# Fitting a nanobody to a bacterial UPF0033 domain

The surface this nanobody covers is made of a strand, a neighbouring helix and the loops around them, with hydrophobic side chains set among mostly acidic charges. It belongs to our target, a bacterial UPF0033 domain-containing protein. Every structure and outcome here comes from a prediction of the interface, and no affinity has been measured.

Target sequence: MTAQTDPQLDTANITPDYNLEIFGESCPYPAVATLEAMESLKKGEILEVVTDCGQSINNIPPDARNHGYTMLSIEQNGPHIRYLIRR

Starting nanobody: QVQLQESGGGLVQAGGSLRLSCTTSGRTRIIKTESWFRQAPGEEREFVGAIEWSGGETYYADSVKGRFTISRDNAKNTFYLQMNSLKTEDTAVYYCAATYIRGRPDYDRFAYWGQGTQVTVSS

The predicted pose of the binder on its target:
């Protein structure tokens, strides 16, 4: 078991309700699309976002914080970043 | 991010046929599923059918299965609803929609919508 600051172990069994994949689009579009999708979720629903935009790390987590959403996971997987966000 | 426009609605006799078109523009690369809905006055919007962008699989509501067919022309960014053996019960405003999210089958959530086109089936 890793340290308590390793959210991947805490979220290993989470199945997202919806998946948003954004590849080949310029910033800030991944963040815009993420906010649009999150506004349409019901409370407690979880969105998985996968994008190849590395700069999304500067937009998606702050946007989630500013809107009161819960960032459950952020994973770098080669050229891709995967976010799990709960409404 | 995606604009949709229906065309092809009108007045048709029962037993007749009509083809609706929906043209998409904007960020069309994000589209995962294209679908048709309809709404009669005083009723909730009803799913009619959908076509998946990948692989072209189609799905239909039981009330239209065997009579309606959805197809796509990628070169024209257009998808179609071919309606055959029309009944007076098919009278409604028909809407096209495009969804950009995968998940539980909620074709009417997470969608961009057209403005609607009236189909009237007379006896």
């Amino acid at each position: 078991m890793t340290a308590q600051t390793d959210p991947q172990l805490d979220t290993a069994n989470i199945t997202p309700d919806y998946n948003l994949e954004i590849f080949g689009e310029s910033c800030p579009y991944p963040a815009v699309a993420t906010l649009e999708a999150m506004e349409s979720l019901k409370k407690g629903e979880i969105l998985e976002v996968v994008t190849d935009c590395g700069q999304s790390i500067n937009n998606i987590p702050p946007d989630a914080r500013n809107h009161g959403y819960t960032m459950l996971s952020i994973e770098q997987n080669g050229p891709h970043i995967r976010y799990l966000i709960r409404r | 991010q995606v604009q949709l426009q229906e065309s092809g609605g009108g007045l048709v006799q029962a037993g007749g046929s009509l083809r609706l078109s929906c043209t998409t523009s904007g960020r069309t690369r994000i589209i995962k599923t294209e679908s048709w809905f309809r709404q009669a006055p005083g009723e909730e919007r009803e799913f009619v059918g959908a076509i998946e962008w990948s692989g072209g699989e189609t799905y239909y509501a039981d009330s239209v299965k065997g009579r309606f067919t959805i197809s796509r022309d990628n070169a024209k960014n257009t998808f179609y609803l071919q309606m055959n053996s029309l009944k007076t019960e098919d009278t409604a405003v028909y809407y096209c929609a495009a969804t950009y999210i995968r998940g539980r089958p909620d074709y009417d959530r997470f969608a961009y919508w057209g403005q609607g086109t009236q189909v009237t089936v007379s006896s």

Numbering runs sequentially along each chain, with no antibody scheme, and residues are the binder's unless assigned to the target. At the start, Arg27 and Arg29 in CDR1 form salt bridges with target Glu25. CDR3 follows the strand, where Tyr100 and Ile101 rest against target Leu20 and the backbone of Arg102 pairs with that of target Asn19. Further along, Arg109 reaches target Glu45, and Tyr112 hydrogen-bonds to Glu36 on the target's helix.

Each candidate is built on the best design so far, called the template, and compared with it.

## W53R/R102T/A111M

Suppose we introduce W53R/R102T/A111M. What happens to binding? It is predicted to improve, and this candidate becomes the template.

Met111 lies against target Glu36, where the shorter alanine has no stable contact. Thr102 keeps the backbone bond to target Asn19, and position 53 in CDR2 stays unengaged. Nearby, Tyr100 gains hydrogen bonds to target Glu36 and the backbone of target Ala33, though Arg104 loses its salt bridge to target Asp17. Closer contact with the helix may explain the gain, but no single mutation can take the credit.

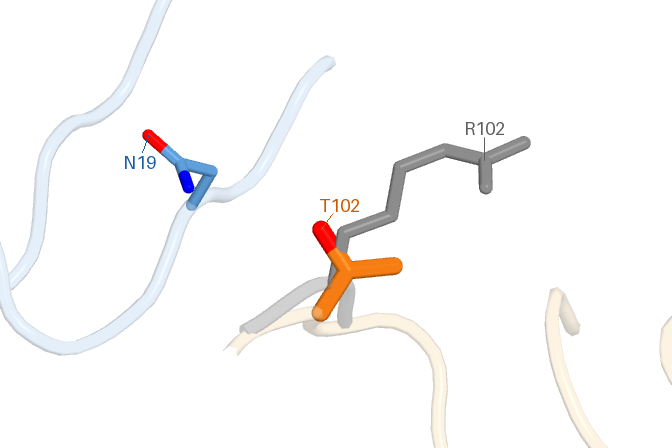
R102T beside target Asn19, with the old side chain gray, the new one orange and the target's residues blue. Each close-up shows one of several predicted models, with close polar atoms joined by dashes; a bond that most other predictions lack is treated as absent in the text.

## R29S/Y112E

If we swap in R29S/Y112E, does the binder hold on any differently? Yes, its predicted hold weakens.

Ser29 offers target Glu25 a hydrogen bond in place of a salt bridge. Glu112 gives up tyrosine's bond to target Glu36, an acid it would tend to repel. Removing positive charge and adding negative charge probably both suit this surface poorly.

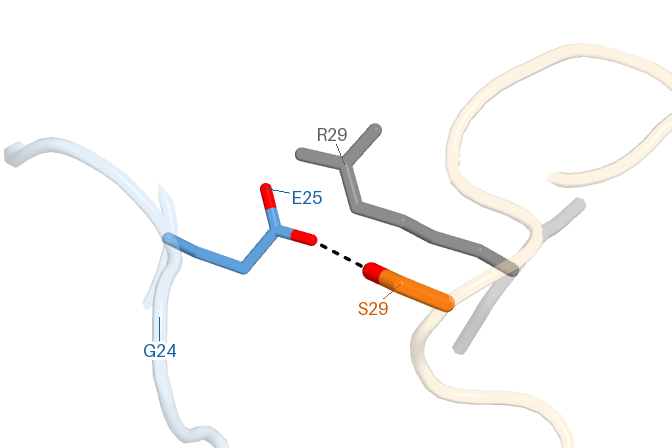
R29S with target Gly24 and Glu25.

## T102P/Y107S

Compared with the template, does T102P/Y107S improve binding? No, predicted binding falls sharply, and no reliable binding pose emerges.

Thr102 bonds to target Asn19 through its backbone. Proline lacks an amide hydrogen and restricts the chain, so it could disrupt that pairing. Tyr107 only grazes target Tyr18, though its replacement may also contribute.

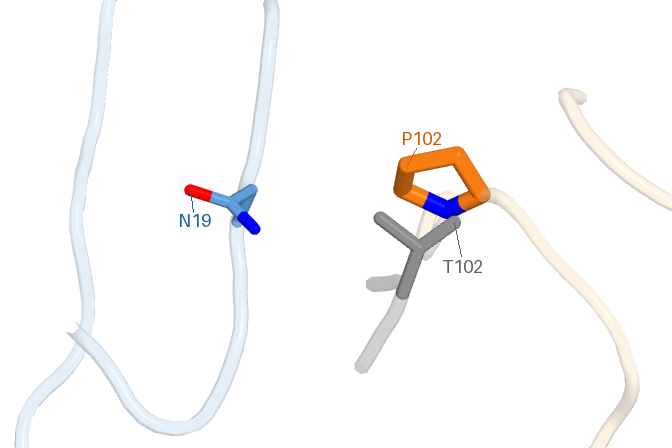
T102P beside target Asn19.

## R104L/Y107F/Y112R

Is R104L/Y107F/Y112R harmful or helpful to the complex? Harmful, according to the prediction, which leaves the binder's placement uncertain.

In the template, Arg104 and Tyr107 merely brush target Asp17 and Tyr18, while Tyr112 bonds to target Glu36. Arginine looks like a natural partner for that glutamate, but any benefit from opposite charges is insufficient in this combination.

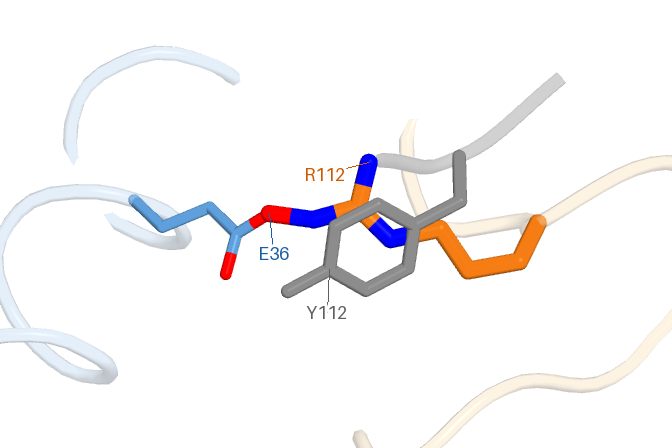
Y112R beside target Glu36.

## Y100N/T102H/D108M

What would Y100N/T102H/D108M do to binding? It is expected to weaken it.

Asn100 still meets target Leu20 but loses tyrosine's contacts with target Ala33 and Glu36. His102 preserves the backbone pairing, and position 108 has little contact to lose. The likeliest cost is the missing ring, which spans the gap from strand to helix.

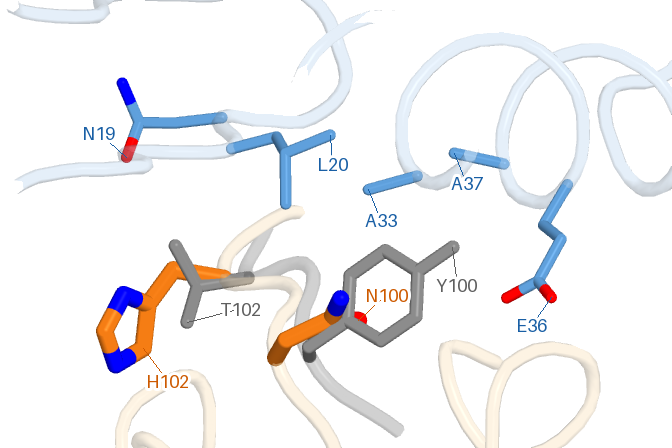
Y100N/T102H with target Asn19, Leu20, Ala33, Glu36 and Ala37.

## G103N

With G103N alone, does the binder's grip change? Yes, it is predicted to be far weaker, with no dependable pose.

Gly103 lies lightly against target Asp17 and Tyr18, directly after the paired backbone of Thr102. There may be little room for a side chain here, or the loop may need a bend that glycine makes most easily.

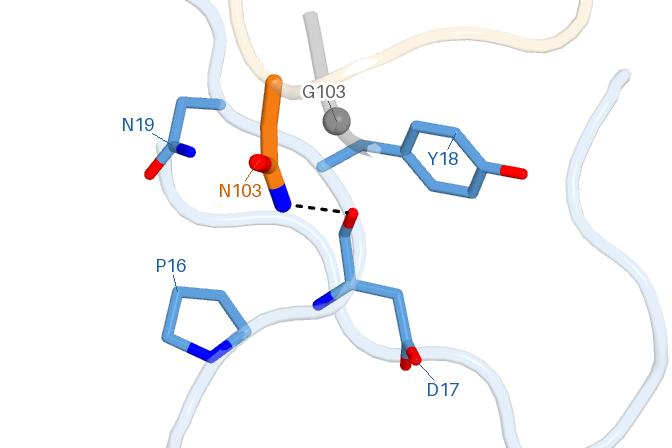
G103N with target Pro16, Asp17, Tyr18 and Asn19.

## I101K/G103A

Does I101K/G103A bind better than the template? No, computed binding is much worse, and the complex cannot be modelled with confidence.

Ile101 nestles against target Tyr18 and Leu20, a hydrophobic patch where lysine's charge would be costly to bury. Since the glycine is replaced too, either mutation could be responsible.

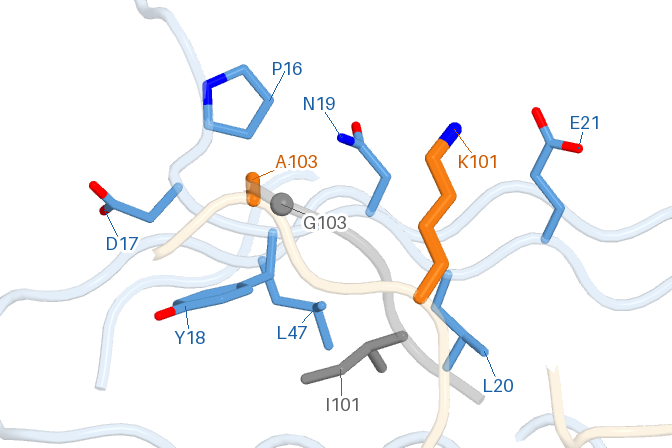
I101K/G103A laid onto the template's pose, with target residues including Tyr18, Asn19 and Leu20.

## G103W

Does G103W help or harm the complex? It does great harm in the prediction, and no convincing pose remains.

Tryptophan puts the largest side chain where glycine skims target Asp17 and Tyr18. A polar amide and an aromatic ring have now each done badly alone, which suggests a problem of space or backbone shape more than polarity.

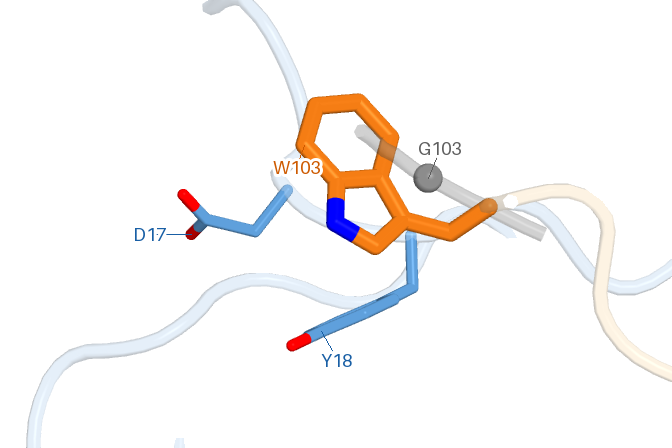
G103W beside target Asp17 and Tyr18.

## R27Y/G103L

Suppose the binder carries R27Y/G103L. How does it fare? Predicted binding drops steeply, leaving the pose unresolved.

Tyrosine might mimic the way Arg27 leans on target Tyr29, but it cannot form the salt bridge to target Glu25. We cannot judge that cost separately, because replacing Gly103 could account for the whole decline.

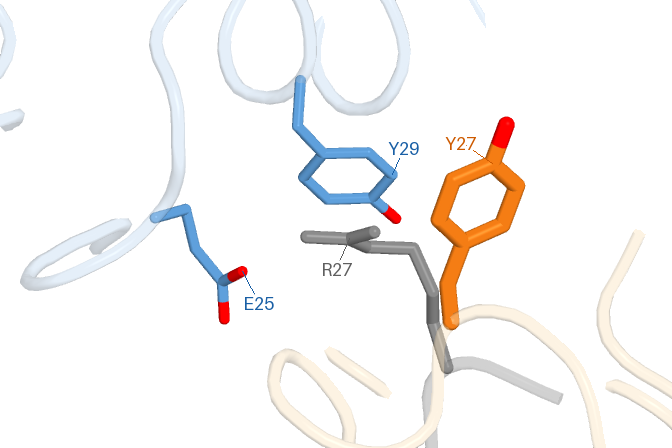
R27Y with target Glu25 and Tyr29.

## M111R

If we swap in M111R, is the target held any differently? Yes, the modelled hold is far poorer, with no trustworthy pose.

Met111 rests against target Glu36, so we might anticipate a new salt bridge. But lying alongside a glutamate does not mean facing its charged tip. The site probably favors a nonpolar side chain, and arginine may be too long or too costly to strip of water.

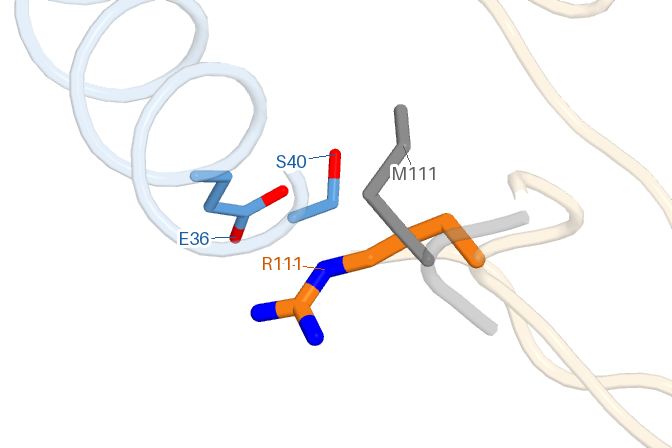
M111R with target Glu36 and Ser40.

## R29L/R109Y/Y112H

Is R29L/R109Y/Y112H an advance on the template? No, it is predicted to bind much more weakly, and its placement is unclear.

Leu29 and Tyr109 cannot keep the arginines' salt bridges to target Glu25 and Glu45, and the shorter His112 may not reach target Glu36. Separate polar anchors change together, so their shares of the loss are unknown.

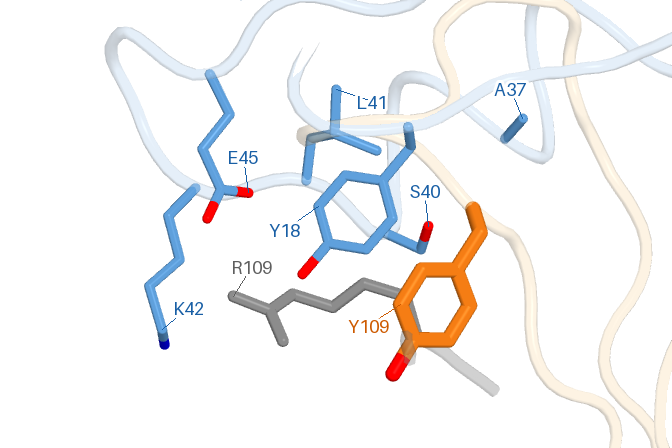
R109Y laid onto the template's pose, with target residues including Tyr18, Lys42 and Glu45.

## T102F/Y112N

Is T102F/Y112N good or bad for the complex? The prediction says bad.

Phe102 keeps the backbone bond and adds packing against target Asn19 and Glu21. Asn112, however, loses the link to target Glu36, and Tyr100 lets go of target Ala33. The gains along the strand apparently do not repay the losses on the helix.

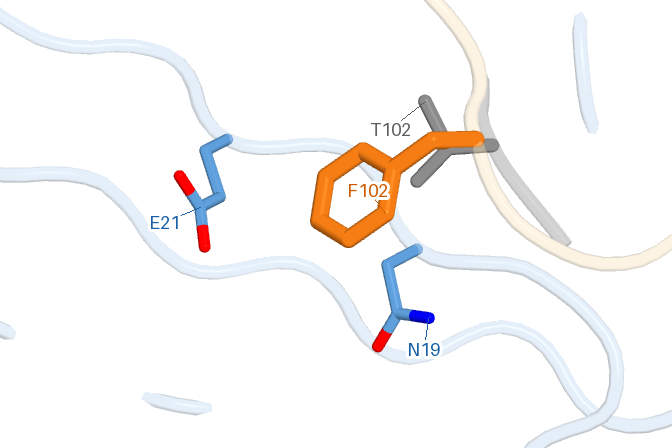
T102F with target Asn19 and Glu21.

## F110M

What happens if we introduce F110M? Binding is expected to improve, and the mutation joins the template.

Although Phe110 lies against the target in the starting design, it has no persistent contact in the template, and neither does Met110. The contacts do not explain this gain.

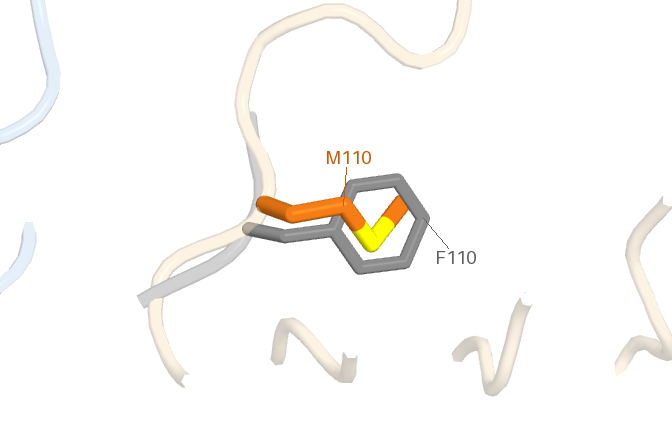
F110M, with no target residue close enough to draw.

## I30Y/I101L

With I30Y/I101L in place, does the hold change? Yes, it is predicted to strengthen, and both mutations are carried forward.

Ile30 offers only packing, against target Glu25 and Tyr29. Tyr30 lies against target Ile22 and Glu25, and hydrogen-bonds to that glutamate and to the backbone of target Phe23. Leu101 retains the hydrophobic contacts with target Tyr18 and Leu20, while Arg104 gains a backbone pairing with target Asp17. Tyrosine's mix of packing and hydrogen bonding is an appealing explanation, but neither mutation is tested alone.

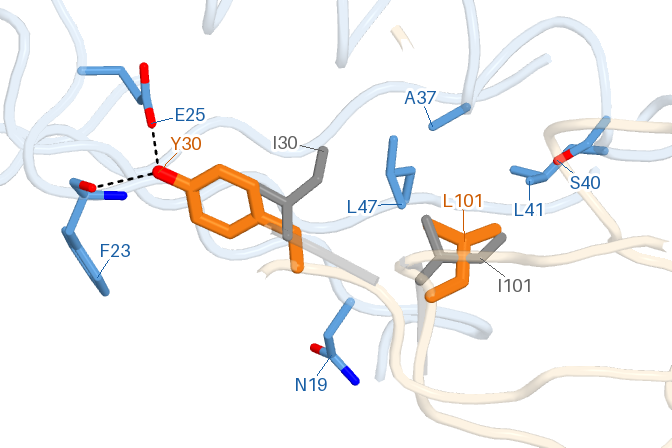
I30Y/I101L with target residues including Asn19, Phe23, Glu25 and Ala37.

## T102Y

Against this template, does T102Y improve binding? No, predicted binding is on a par, so Thr102 stays.

Tyr102 keeps the backbone pairing and adds packing and hydrogen bonds with target Asn19 and Glu21. Extra contacts need not bring a net gain, perhaps because these polar groups are already well served by water.

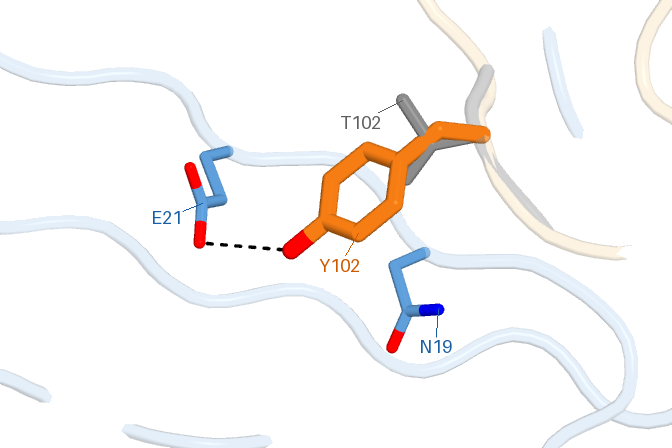
T102Y with target Asn19 and Glu21.

## R27L/Y100Q

Is R27L/Y100Q helpful or harmful? It is computed to be harmful.

Leu27 loses both the salt bridge to target Glu25 and the contact with target Tyr29. Gln100 only skims the surface, where tyrosine sits against target Leu20 and Ile22. Either loss could matter, and the result agrees with the earlier candidate carrying an amide at position 100.

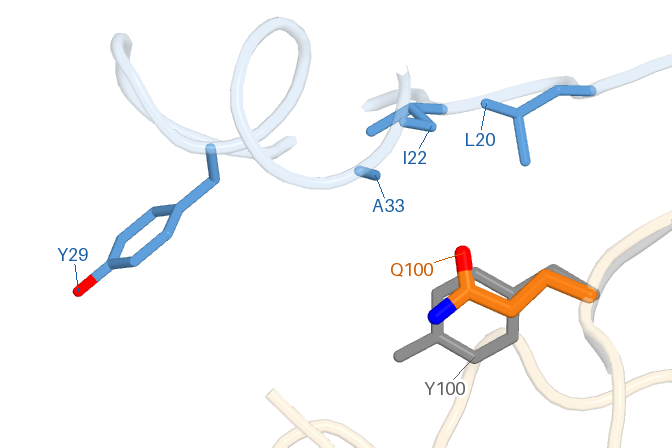
Y100Q with target Leu20, Ile22, Tyr29 and Ala33.

## Y30M/L101Y/Y112Q

Suppose we make Y30M/L101Y/Y112Q. What becomes of binding? It is predicted to weaken greatly.

Met30 touches target Tyr29 but makes none of tyrosine's hydrogen bonds. The bulkier Tyr101 keeps target Leu20 and trades target Tyr18 for Ala37, while Gln112 loses target Glu36. New contacts elsewhere, including a salt bridge from Lys32 to target Glu21, seem unable to compensate.

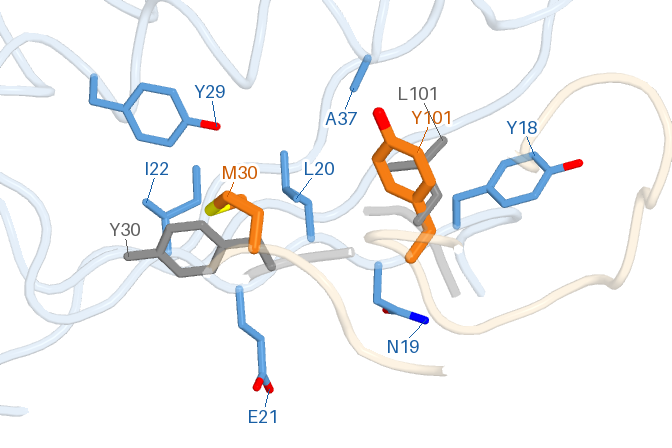
Y30M/L101Y with target residues including Tyr18, Leu20, Ile22, Tyr29 and Ala37.

## T102G/G103N

If we swap in T102G/G103N, does the binder hold on differently? Yes, its predicted hold loosens, and the template stands.

Gly102 maintains the pairing with target Asn19, while Asn103 bonds to the backbone of target Pro16 and meets target Tyr18. However, Leu101 leaves target Leu20, and Arg104 loses its backbone bond to target Asp17. A side chain can thus fit at position 103 in this setting, perhaps helped by the adjacent glycine, but apparently at its neighbours' expense.

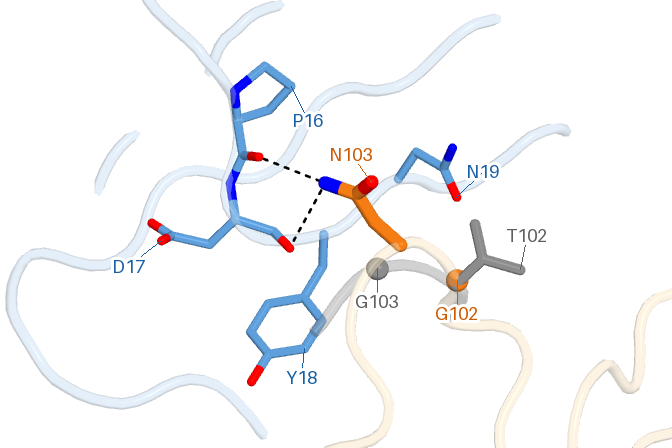
T102G/G103N with target Pro16, Asp17, Tyr18 and Asn19.

## What this target wants from a binder

The best design overall carries I30Y/W53R/I101L/R102T/F110M/A111M. It is predicted to bind far better than the start, with moderate confidence in the modelled interface.

Final sequence: QVQLQESGGGLVQAGGSLRLSCTTSGRTRYIKTESWFRQAPGEEREFVGAIERSGGETYYADSVKGRFTISRDNAKNTFYLQMNSLKTEDTAVYYCAATYLTGRPDYDRMMYWGQGTQVTVSS

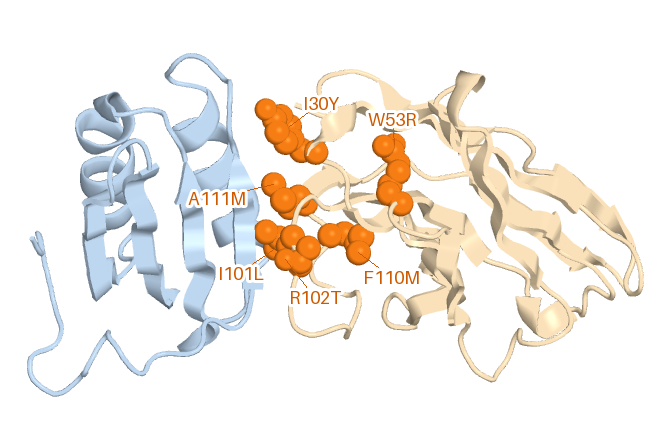
The final complex, with the target pale blue, the binder pale orange and side chains that differ from the start as orange spheres.

Along the target's strand, the predictions favor hydrophobic packing beside paired backbones. Tyr100 and an aliphatic residue at 101 cover target Tyr18, Leu20 and Ile22, while positions 102 and 104 bond to the main chain of target Asn19 and Asp17. Threonine and tyrosine serve about equally at 102, and glycine is preferred at 103.

Around that core, they favor partners for the target's acids: Arg27, Arg29 and Tyr30 for target Glu25, Arg109 for target Glu45, and nonpolar Met111 with hydrogen-bonding Tyr112 for target Glu36. Methionine is also preferred to phenylalanine at 110, for no evident reason.

The clearest things to avoid are a side chain at 103 and arginine at 111. With less certainty, because the mutations come in groups, the predictions also discourage proline at 102, lysine or tyrosine at 101, removing the salt-bridging arginines, and replacing the tyrosines at 30, 100 and 112.